The target was the LpdD-like chaperone-like domain-containing protein from Erysipelotrichales.

Target sequence: MRGICMKRTIEWMGKDLVIHVYNENGHIGSVVTGEPYIKENETHVTFNTWNQLGHKDDIVATMYVKAAVMKYHCVVSCICGIHLDHITPLEMQAIFNWVKEDIKTL

Starting minibinder sequence: GIYTAKDEFDLYPFLLMIFSDFREEHGLLGFPYSIEIIHDKKSGKKILEITLFIGDKHKTVYVDDSGNKVDLDELKSKLMELVDFKKENQ

Predicted structure:
């Protein structure tokens, strides 16, 4: 299995967050923005998603946005660009495992 | 059938995939949405809560996911209520 070479950055835009998640050969596949709202005294997230056709980067972006909104209680936008030619199920799982671990460090 | 995950951390991405595919299939891309696993403190149950927003209106559907198990037929049936909501509000 080739290395997935994942990277993530997080930057504040005022009180809001911008997250970039990509690999070495990645290009923009999805942008997900989340907005916090309060329901029954608990924080919830409204998502808006833009995808390039056929990309599943929105799943990754949504995971980051949810985690960041729930932690920081602000608007979050995540730009995700992950690309591996002829990606295998094993490589896909490696990406999701990496994302799950990286989210813990937000 | 029933989908069973090890934990919520595995369950949620699967549900995101199902909902993303559903939204693409039924022309729901481009509408704001919320999708959350809610822990009901009073009952001890876990509920998957999915909301679709159209203008200033919204529709929420609920599916049991206690034990990190989701009945996929129930999920898809509840998601079809969101398609009906779109038709009623467009």
């Amino acid at each position: 299995m080739r290395g997935i070479c994942m990277k993530r950055t997080i930057e504040w835009m005022g009180k809001d967050l911008v997250i970039h998640v990509y690999n070495e050969n990645g290009h923009i596949g999805s942008v997900v923005t989340g907005e916090p709202y309060i329901k029954e005294n608990e924080t919830h997230v409204t998502f808006n998603t833009w995808n390039q056709l056929g990309h599943k980067d929105d799943i990754v972006a949504t995971m980051y946005v949810k985690a960041a909104v729930m932690k920081y209680h602000c608007v979050v936008s995540c730009i995700c660009g992950i690309h591996l030619d002829h990606i295998t199920p094993l490589e896909m799982q490696a990406i999701f495992n990496w994302v799950k671990e990286d989210i813990k460090t937000l | 059938g029933i989908y069973t995950a090890k934990d919520e951390f595995d369950l949620y991405p699967f549900l995101l995939m199902i909902f993303s595919d559903f939204r693409e299939e039924h022309g729901l891309l481009g509408f704001p949405y919320s999708i959350e696993i809610i822990h009901d403190k009073k009952s001890g149950k876990k509920i998957l809560e999915i909301t679709l927003f159209i203008g200033d209106k919204h529709k929420t559907v609920y599916v049991d996911d206690s034990g990190n198990k989701v009945d996929l037929d129930e999920l898809k049936s509840k998601l079809m209520e969101l398609v009906d909501f779109k038709k009623e509000n467009q």

Nothing here was measured in an experiment; the structures and the effects on binding were all computed.

The first variant carried Y33L, on the binder's second strand. Y33 made a backbone hydrogen bond with target F47, rested against that same residue, and hydrogen-bonded to target T49. In predicted binding, Y33L against its parent, the best design so far, gave a large advantage to the parent. The variant could not be placed reliably on the target. Leucine keeps the backbone groups, so the loss probably came from removing the aromatic ring, its hydroxyl, or both.

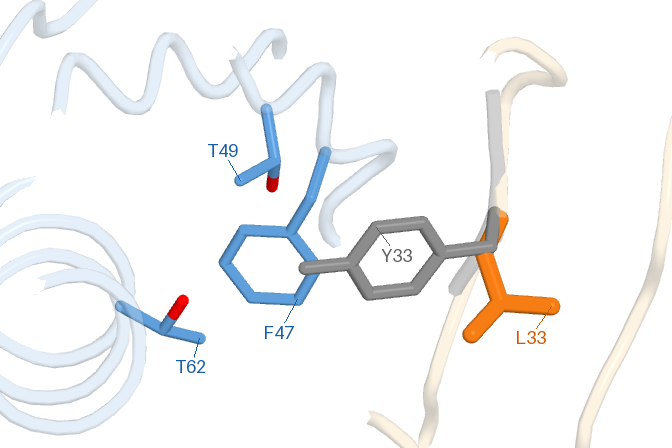
Y33L laid onto the parent's pose, with the old side chain in gray, the new one in orange, and target F47, T49 and T62 in blue. These views use one predicted model apiece and draw its polar contacts as dashes; the text follows the consensus of the predictions, so the two can differ.

Next came P32A with S34K. In the binder, loop residue P32 grazed target T46, F47 and N48, while strand residue S34 hydrogen-bonded to the backbone of target V45. This variant looked like a much worse binder than the parent in the prediction, and its placement was uncertain. A long, charged lysine would be a poor substitute for a short hydroxyl reaching to a backbone, though the two replacements were not separated here.

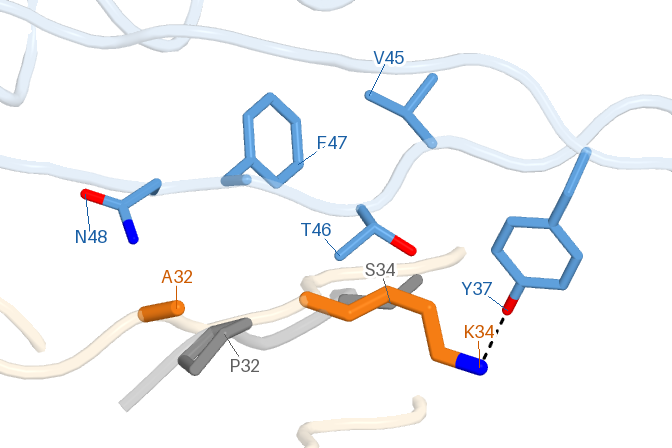
P32A and S34K beside target Y37, V45, T46, F47 and N48.

S34F changed only the serine that bonded to the backbone of target V45. Predicted binding of the target deteriorated, and no dependable complex emerged. Phenylalanine has no hydroxyl and, like lysine, is much larger than serine, which suggested that this position suited a small polar side chain.

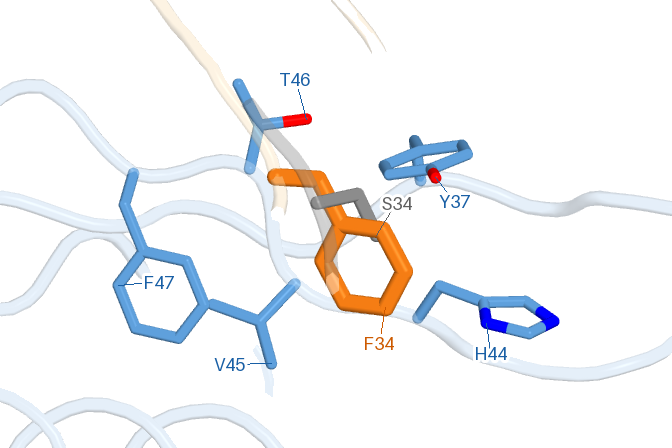
S34F with target Y37, H44, V45, T46 and F47.

P32Y and Y33T put a ring at the binder's lightly touching loop position and removed the ring that lay against target F47 and bonded to T49. The computed comparison went heavily to the parent. The new contacts could not be read with confidence. Threonine suits strands and has a hydroxyl, but it probably lacked tyrosine's reach and surface; the bulk at position 32 may also have mattered.

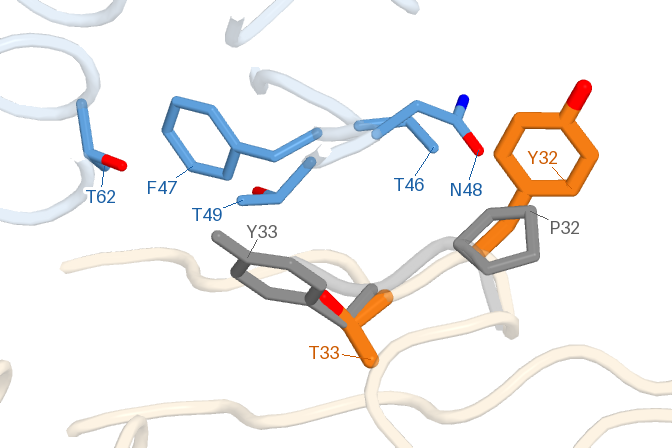
P32Y and Y33T overlaid on the parent's pose, near target T46, F47, N48 and T49.

P32S with Y33S put serines at the same two binder positions, facing the target strand from T46 to T49. The variant was predicted to be a worse binder than the parent, and it had no trustworthy pose. Again, a hydroxyl on a short side chain apparently could not stand in for tyrosine, although a looser loop could have shared the blame.

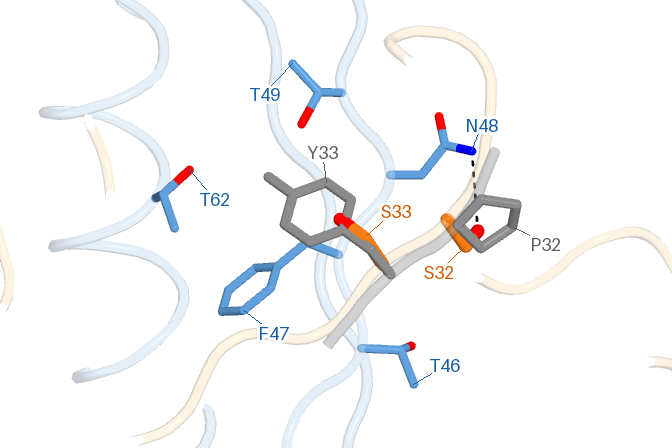
P32S and Y33S opposite target T46, F47, N48 and T49.

Y12Q and M17F lay on the binder's first helix, where Y12 leaned on target K66 and M17 on target I59. Modelled binding deteriorated sharply, leaving the geometry of the complex in doubt. Glutamine may have given up the flat surface that suits a lysine's carbon chain, or rigid phenylalanine may have fitted poorly where flexible methionine had been.

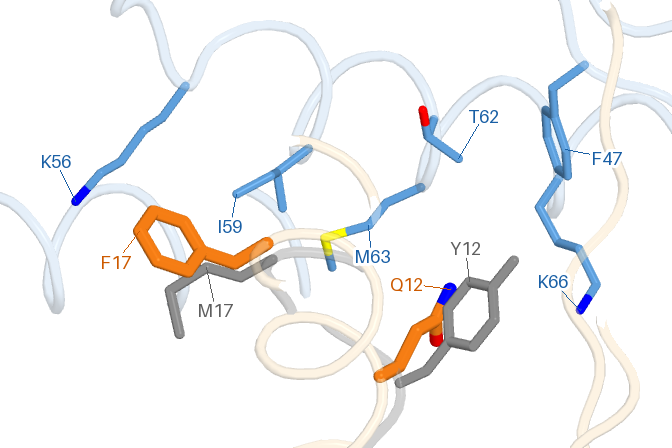
Y12Q and M17F with target residues including I59, T62, M63 and K66.

Farther along that helix came E24L and E25D. Binder E24 only brushed target L53, and E25 had no lasting contact with the target. Against the parent, the predicted advantage went to the variant. L24 now lay against target H55, while D25 still had no steady partner. A nonpolar side chain covering the histidine ring was a plausible reason, but neither replacement was tested alone. Both were carried forward in the new parent.

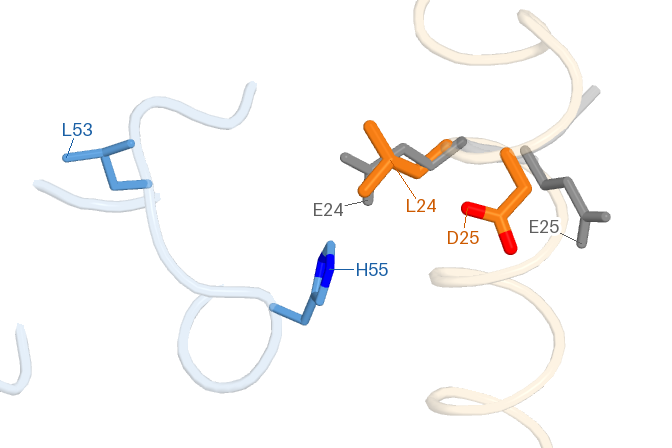
E24L and E25D with target L53 and H55.

P13A replaced a proline in the binder's first helix that sat against target M63. The variant looked like a far better binder than the parent in the calculation. A13 kept the M63 contact, and binder F9 now reached M63 too. The salt bridge to target K100 passed from binder D10 to D7. Proline lacks the backbone hydrogen that a regular helix uses, so alanine probably let this stretch settle better against the target while adding no bulk. This variant became the parent.

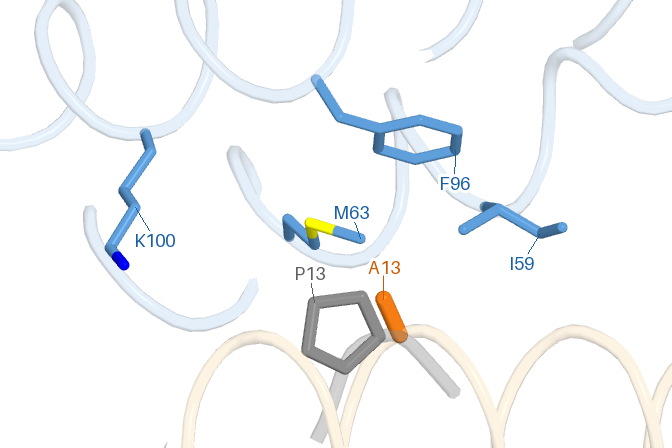
P13A among target I59, M63, F96 and K100.

P32G changed the binder's loop proline, which in this parent rested on target N48. Computed binding deteriorated. G32 made a backbone hydrogen bond to N48, but binder A13 lost its contact with target M63. Glycine's flexibility may have unsettled the binder's seating by more than one hydrogen bond could repay.

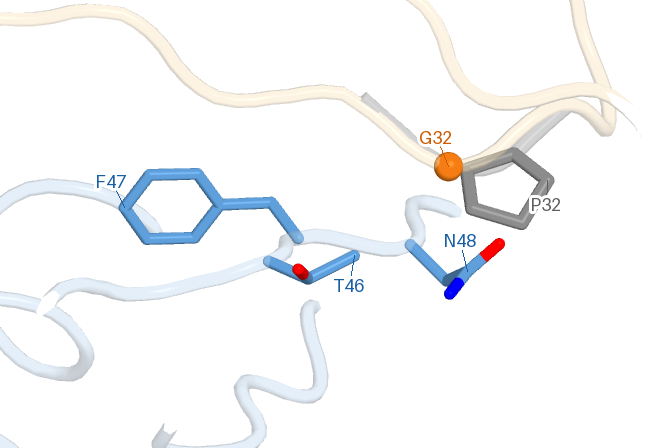
P32G next to target T46, F47 and N48.

E36T shortened a glutamate on the binder's second strand that both lay against target H44 and hydrogen-bonded to it. Here the parent held a large advantage in predicted binding. No reliable arrangement was found for the variant. Threonine probably lacked the length, and perhaps the charge, to engage the histidine.

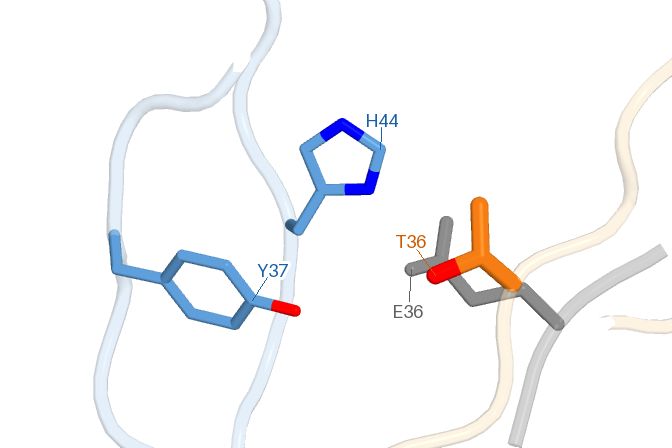
E36T laid onto the parent's pose, with target Y37 and H44.

I35V trimmed a carbon from the neighboring binder residue, which in this parent only skimmed target F47. The variant looked neither better nor worse than the parent in predicted binding. V35 lightly touched target F47 and K66. Binder F9 gained contact with target I103, and binder D10 and E36 formed salt bridges with target K100 and K66, respectively, but binder S34 lost its bond to target V45. The gains and the loss may have cancelled, and the parent was retained.

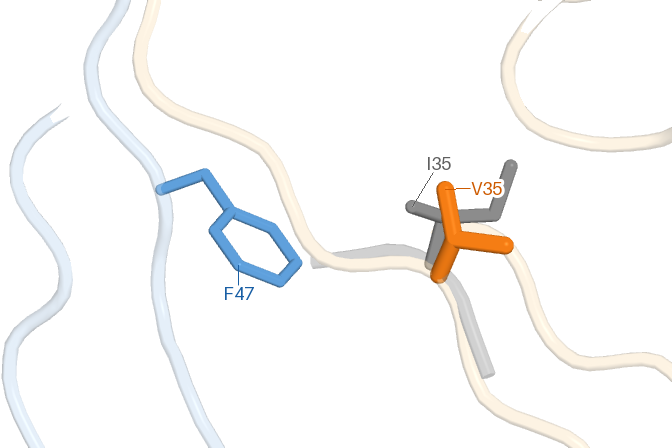
I35V beside target F47.

Y33T with E36Y altered two contacts of the binder strand together: the tyrosine on target F47 and T49, and the glutamate on target H44. Predicted binding fell steeply, and the pose was too uncertain to interpret. The result fitted the earlier losses at these positions, without showing how much each replacement cost.

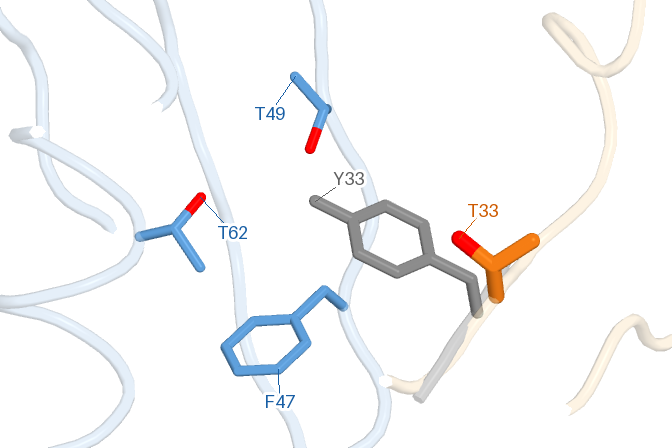
Y33T superimposed on the parent's pose, with target F47, T49 and T62.

Back on the binder's first helix, Y12F removed the hydroxyl from the ring against target K66, and A13L enlarged the alanine against target M63. The modelled binding comparison favored the parent. F12 touched both K66 and M63, while L13 met target I59 and F96 in place of M63. These contacts did not explain the loss in any obvious way. Leucine may have crowded the helix, or the tyrosine hydroxyl may have been useful.

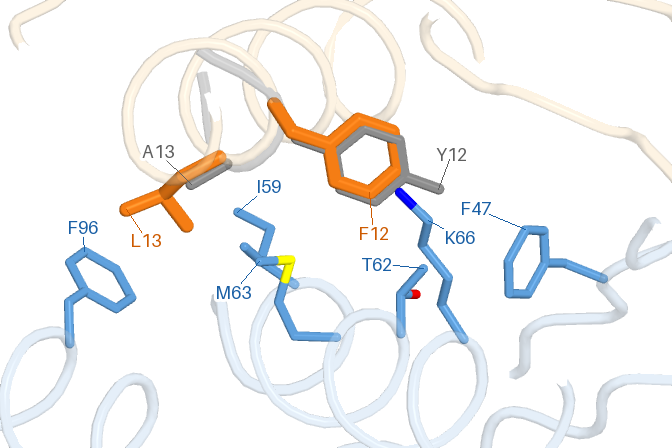
Y12F and A13L with target residues including I59, M63, K66 and F96.

F9I replaced a ring on the same binder helix that spanned target M63, V99 and K100. The variant was predicted to bind less well than the parent. Of those contacts, I9 kept only K100, although binder D10 regained its salt bridge to that lysine. Being hydrophobic was apparently not enough; this patch seemed to need the breadth of the ring.

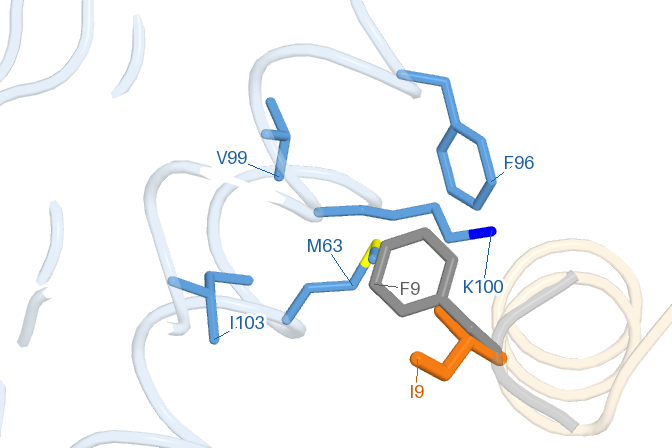
F9I facing target M63, F96, V99, K100 and I103.

D7A and E36M removed two binder acids, the loop aspartate paired with target K100 and the strand glutamate bonded to target H44. Binding deteriorated greatly in the prediction, and no convincing pose was obtained. Methionine has roughly glutamate's length but no carboxylate, so, taken with E36T, this hinted that the polar end mattered. Removing the D7 salt bridge could also have contributed.

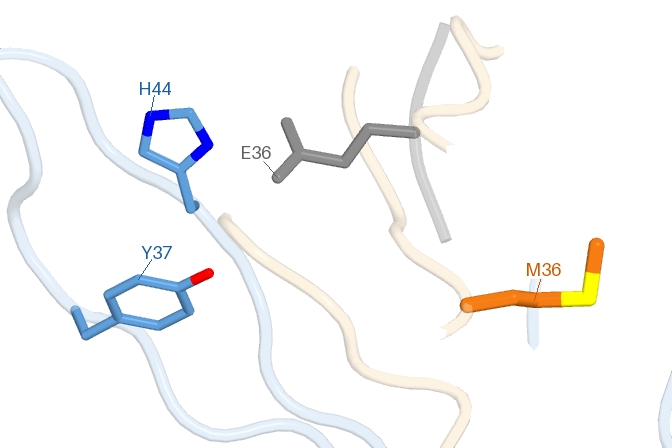
E36M overlaid on the parent's pose, beside target Y37 and H44.

P32A was then tried alone, replacing the binder proline that rested on target N48. Against the parent, predicted binding was a tie. A32 made only glancing contact with target T46, F47 and N48, so the proline's closer fit seemed dispensable. Alanine restrains a backbone more than glycine does, which might explain why the two fared differently. The parent stayed as it was.

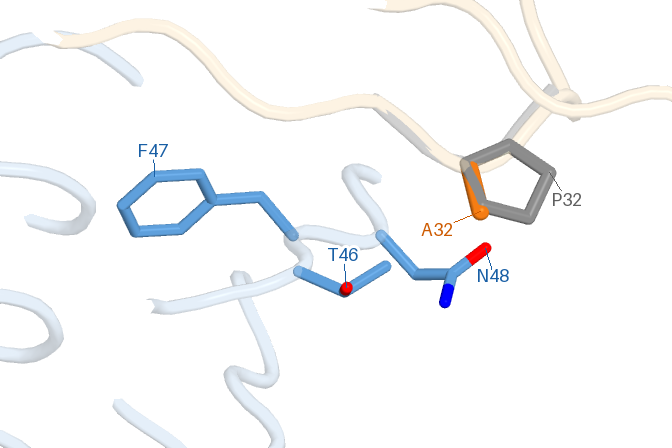
P32A alongside target T46, F47 and N48.

Another variant combined P32A, at the contact with target N48, and L29S, at a binder loop residue with no steady target partner. It looked like a better binder than the parent in the model. S29 lightly touched target T49, and A32 again grazed T46, F47 and N48. Since P32A alone had tied with this same parent, the gain pointed to L29S, at least alongside A32. So faint a contact hardly explained it; perhaps serine suited the loop's shape or exposure better. Both replacements passed into the new parent.

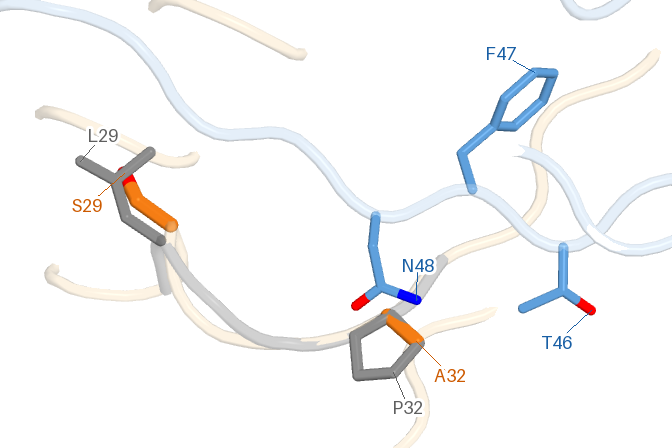
L29S and P32A with target T46, F47 and N48.

M17V and S20H changed the binder's first helix where M17 contacted target I59 and S20 hydrogen-bonded to target D58. Expected binding of the target deteriorated. Yet V17 still touched I59, H20 kept the hydrogen bond while pressing against target K56, D58 and I59, and binder D10 gained a salt bridge with target K100. The contacts alone did not account for the decline. Valine's poor fit to helices or crowding by histidine might have been responsible.

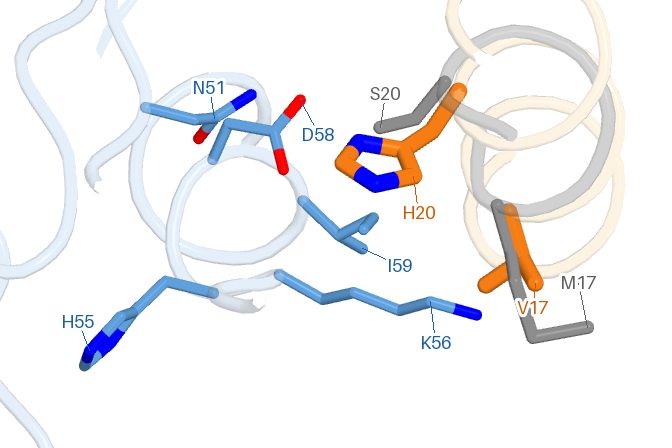
M17V and S20H near target N51, H55, K56, D58 and I59.

R23F replaced an arginine on that binder helix that formed a salt bridge with target D58. The predicted advantage lay with the parent, by a wide margin. F23 found no steady target contact. Binder L16 gained contact with target M63, but binder A13 lost it, and binder I35 came away from target F47. The charge pair had probably helped to position both helix and strand, a job that a neutral ring could not do.

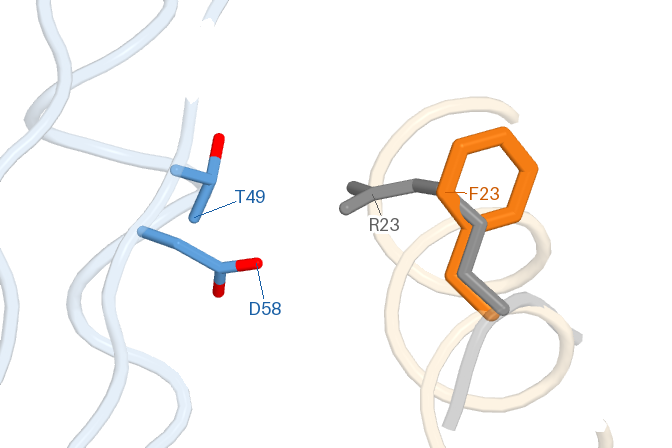
R23F with target T49 and D58.

The best design overall carried P13A, E24L, E25D, L29S and P32A. It was predicted to bind far better than the starting design, and its interface was modelled with confidence.

Final sequence: GIYTAKDEFDLYAFLLMIFSDFRLDHGLSGFAYSIEIIHDKKSGKKILEITLFIGDKHKTVYVDDSGNKVDLDELKSKLMELVDFKKENQ

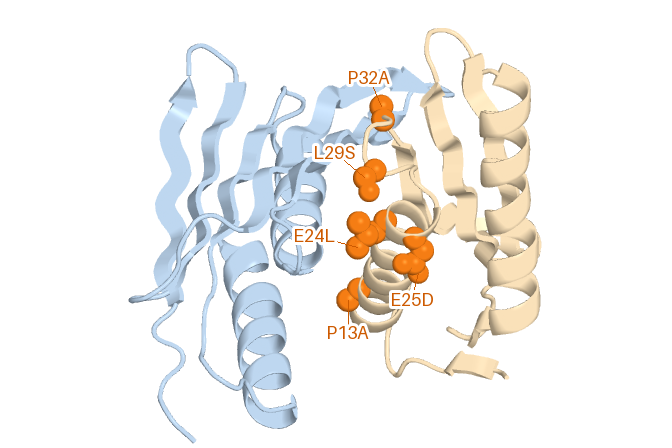
The whole final complex, with the target in pale blue, the binder in pale orange, and the side chains that differ from the start as orange spheres.

So what did this target want? The predictions favored a binder that laid a strand along the target's strand and a helix across its helices. On the binder strand, they favored tyrosine at 33 for target F47 and T49, a small serine at 34 for the backbone of target V45, and glutamate at 36 for target H44. Position 35 accepted isoleucine or valine. Binder E49 and F53 also met target K39 and T46, respectively, but were never varied.

On the binder helix, the predictions favored a broad aromatic side chain at 9 and a small, helix-friendly alanine at 13, both against target M63. Binder Y12 covered target K66, and binder L16 and M17 covered target I59. Polar partners flanked this patch: binder D7 with target K100, binder D21 with target K56, and binder S20 and the positively charged R23 with target D58. Leucine at 24 with aspartate at 25 was favored as a pair, as was serine at 29 alongside alanine at 32.

The predictions argued against proline at binder position 13, glycine at 32, bulk at 34, and giving up the rings at 9 and 33 or the charged side chains at 23 and 36. Larger residues at 13 and 20, each tried with a second replacement, touched more of the target in variants that were nonetheless predicted to bind less well.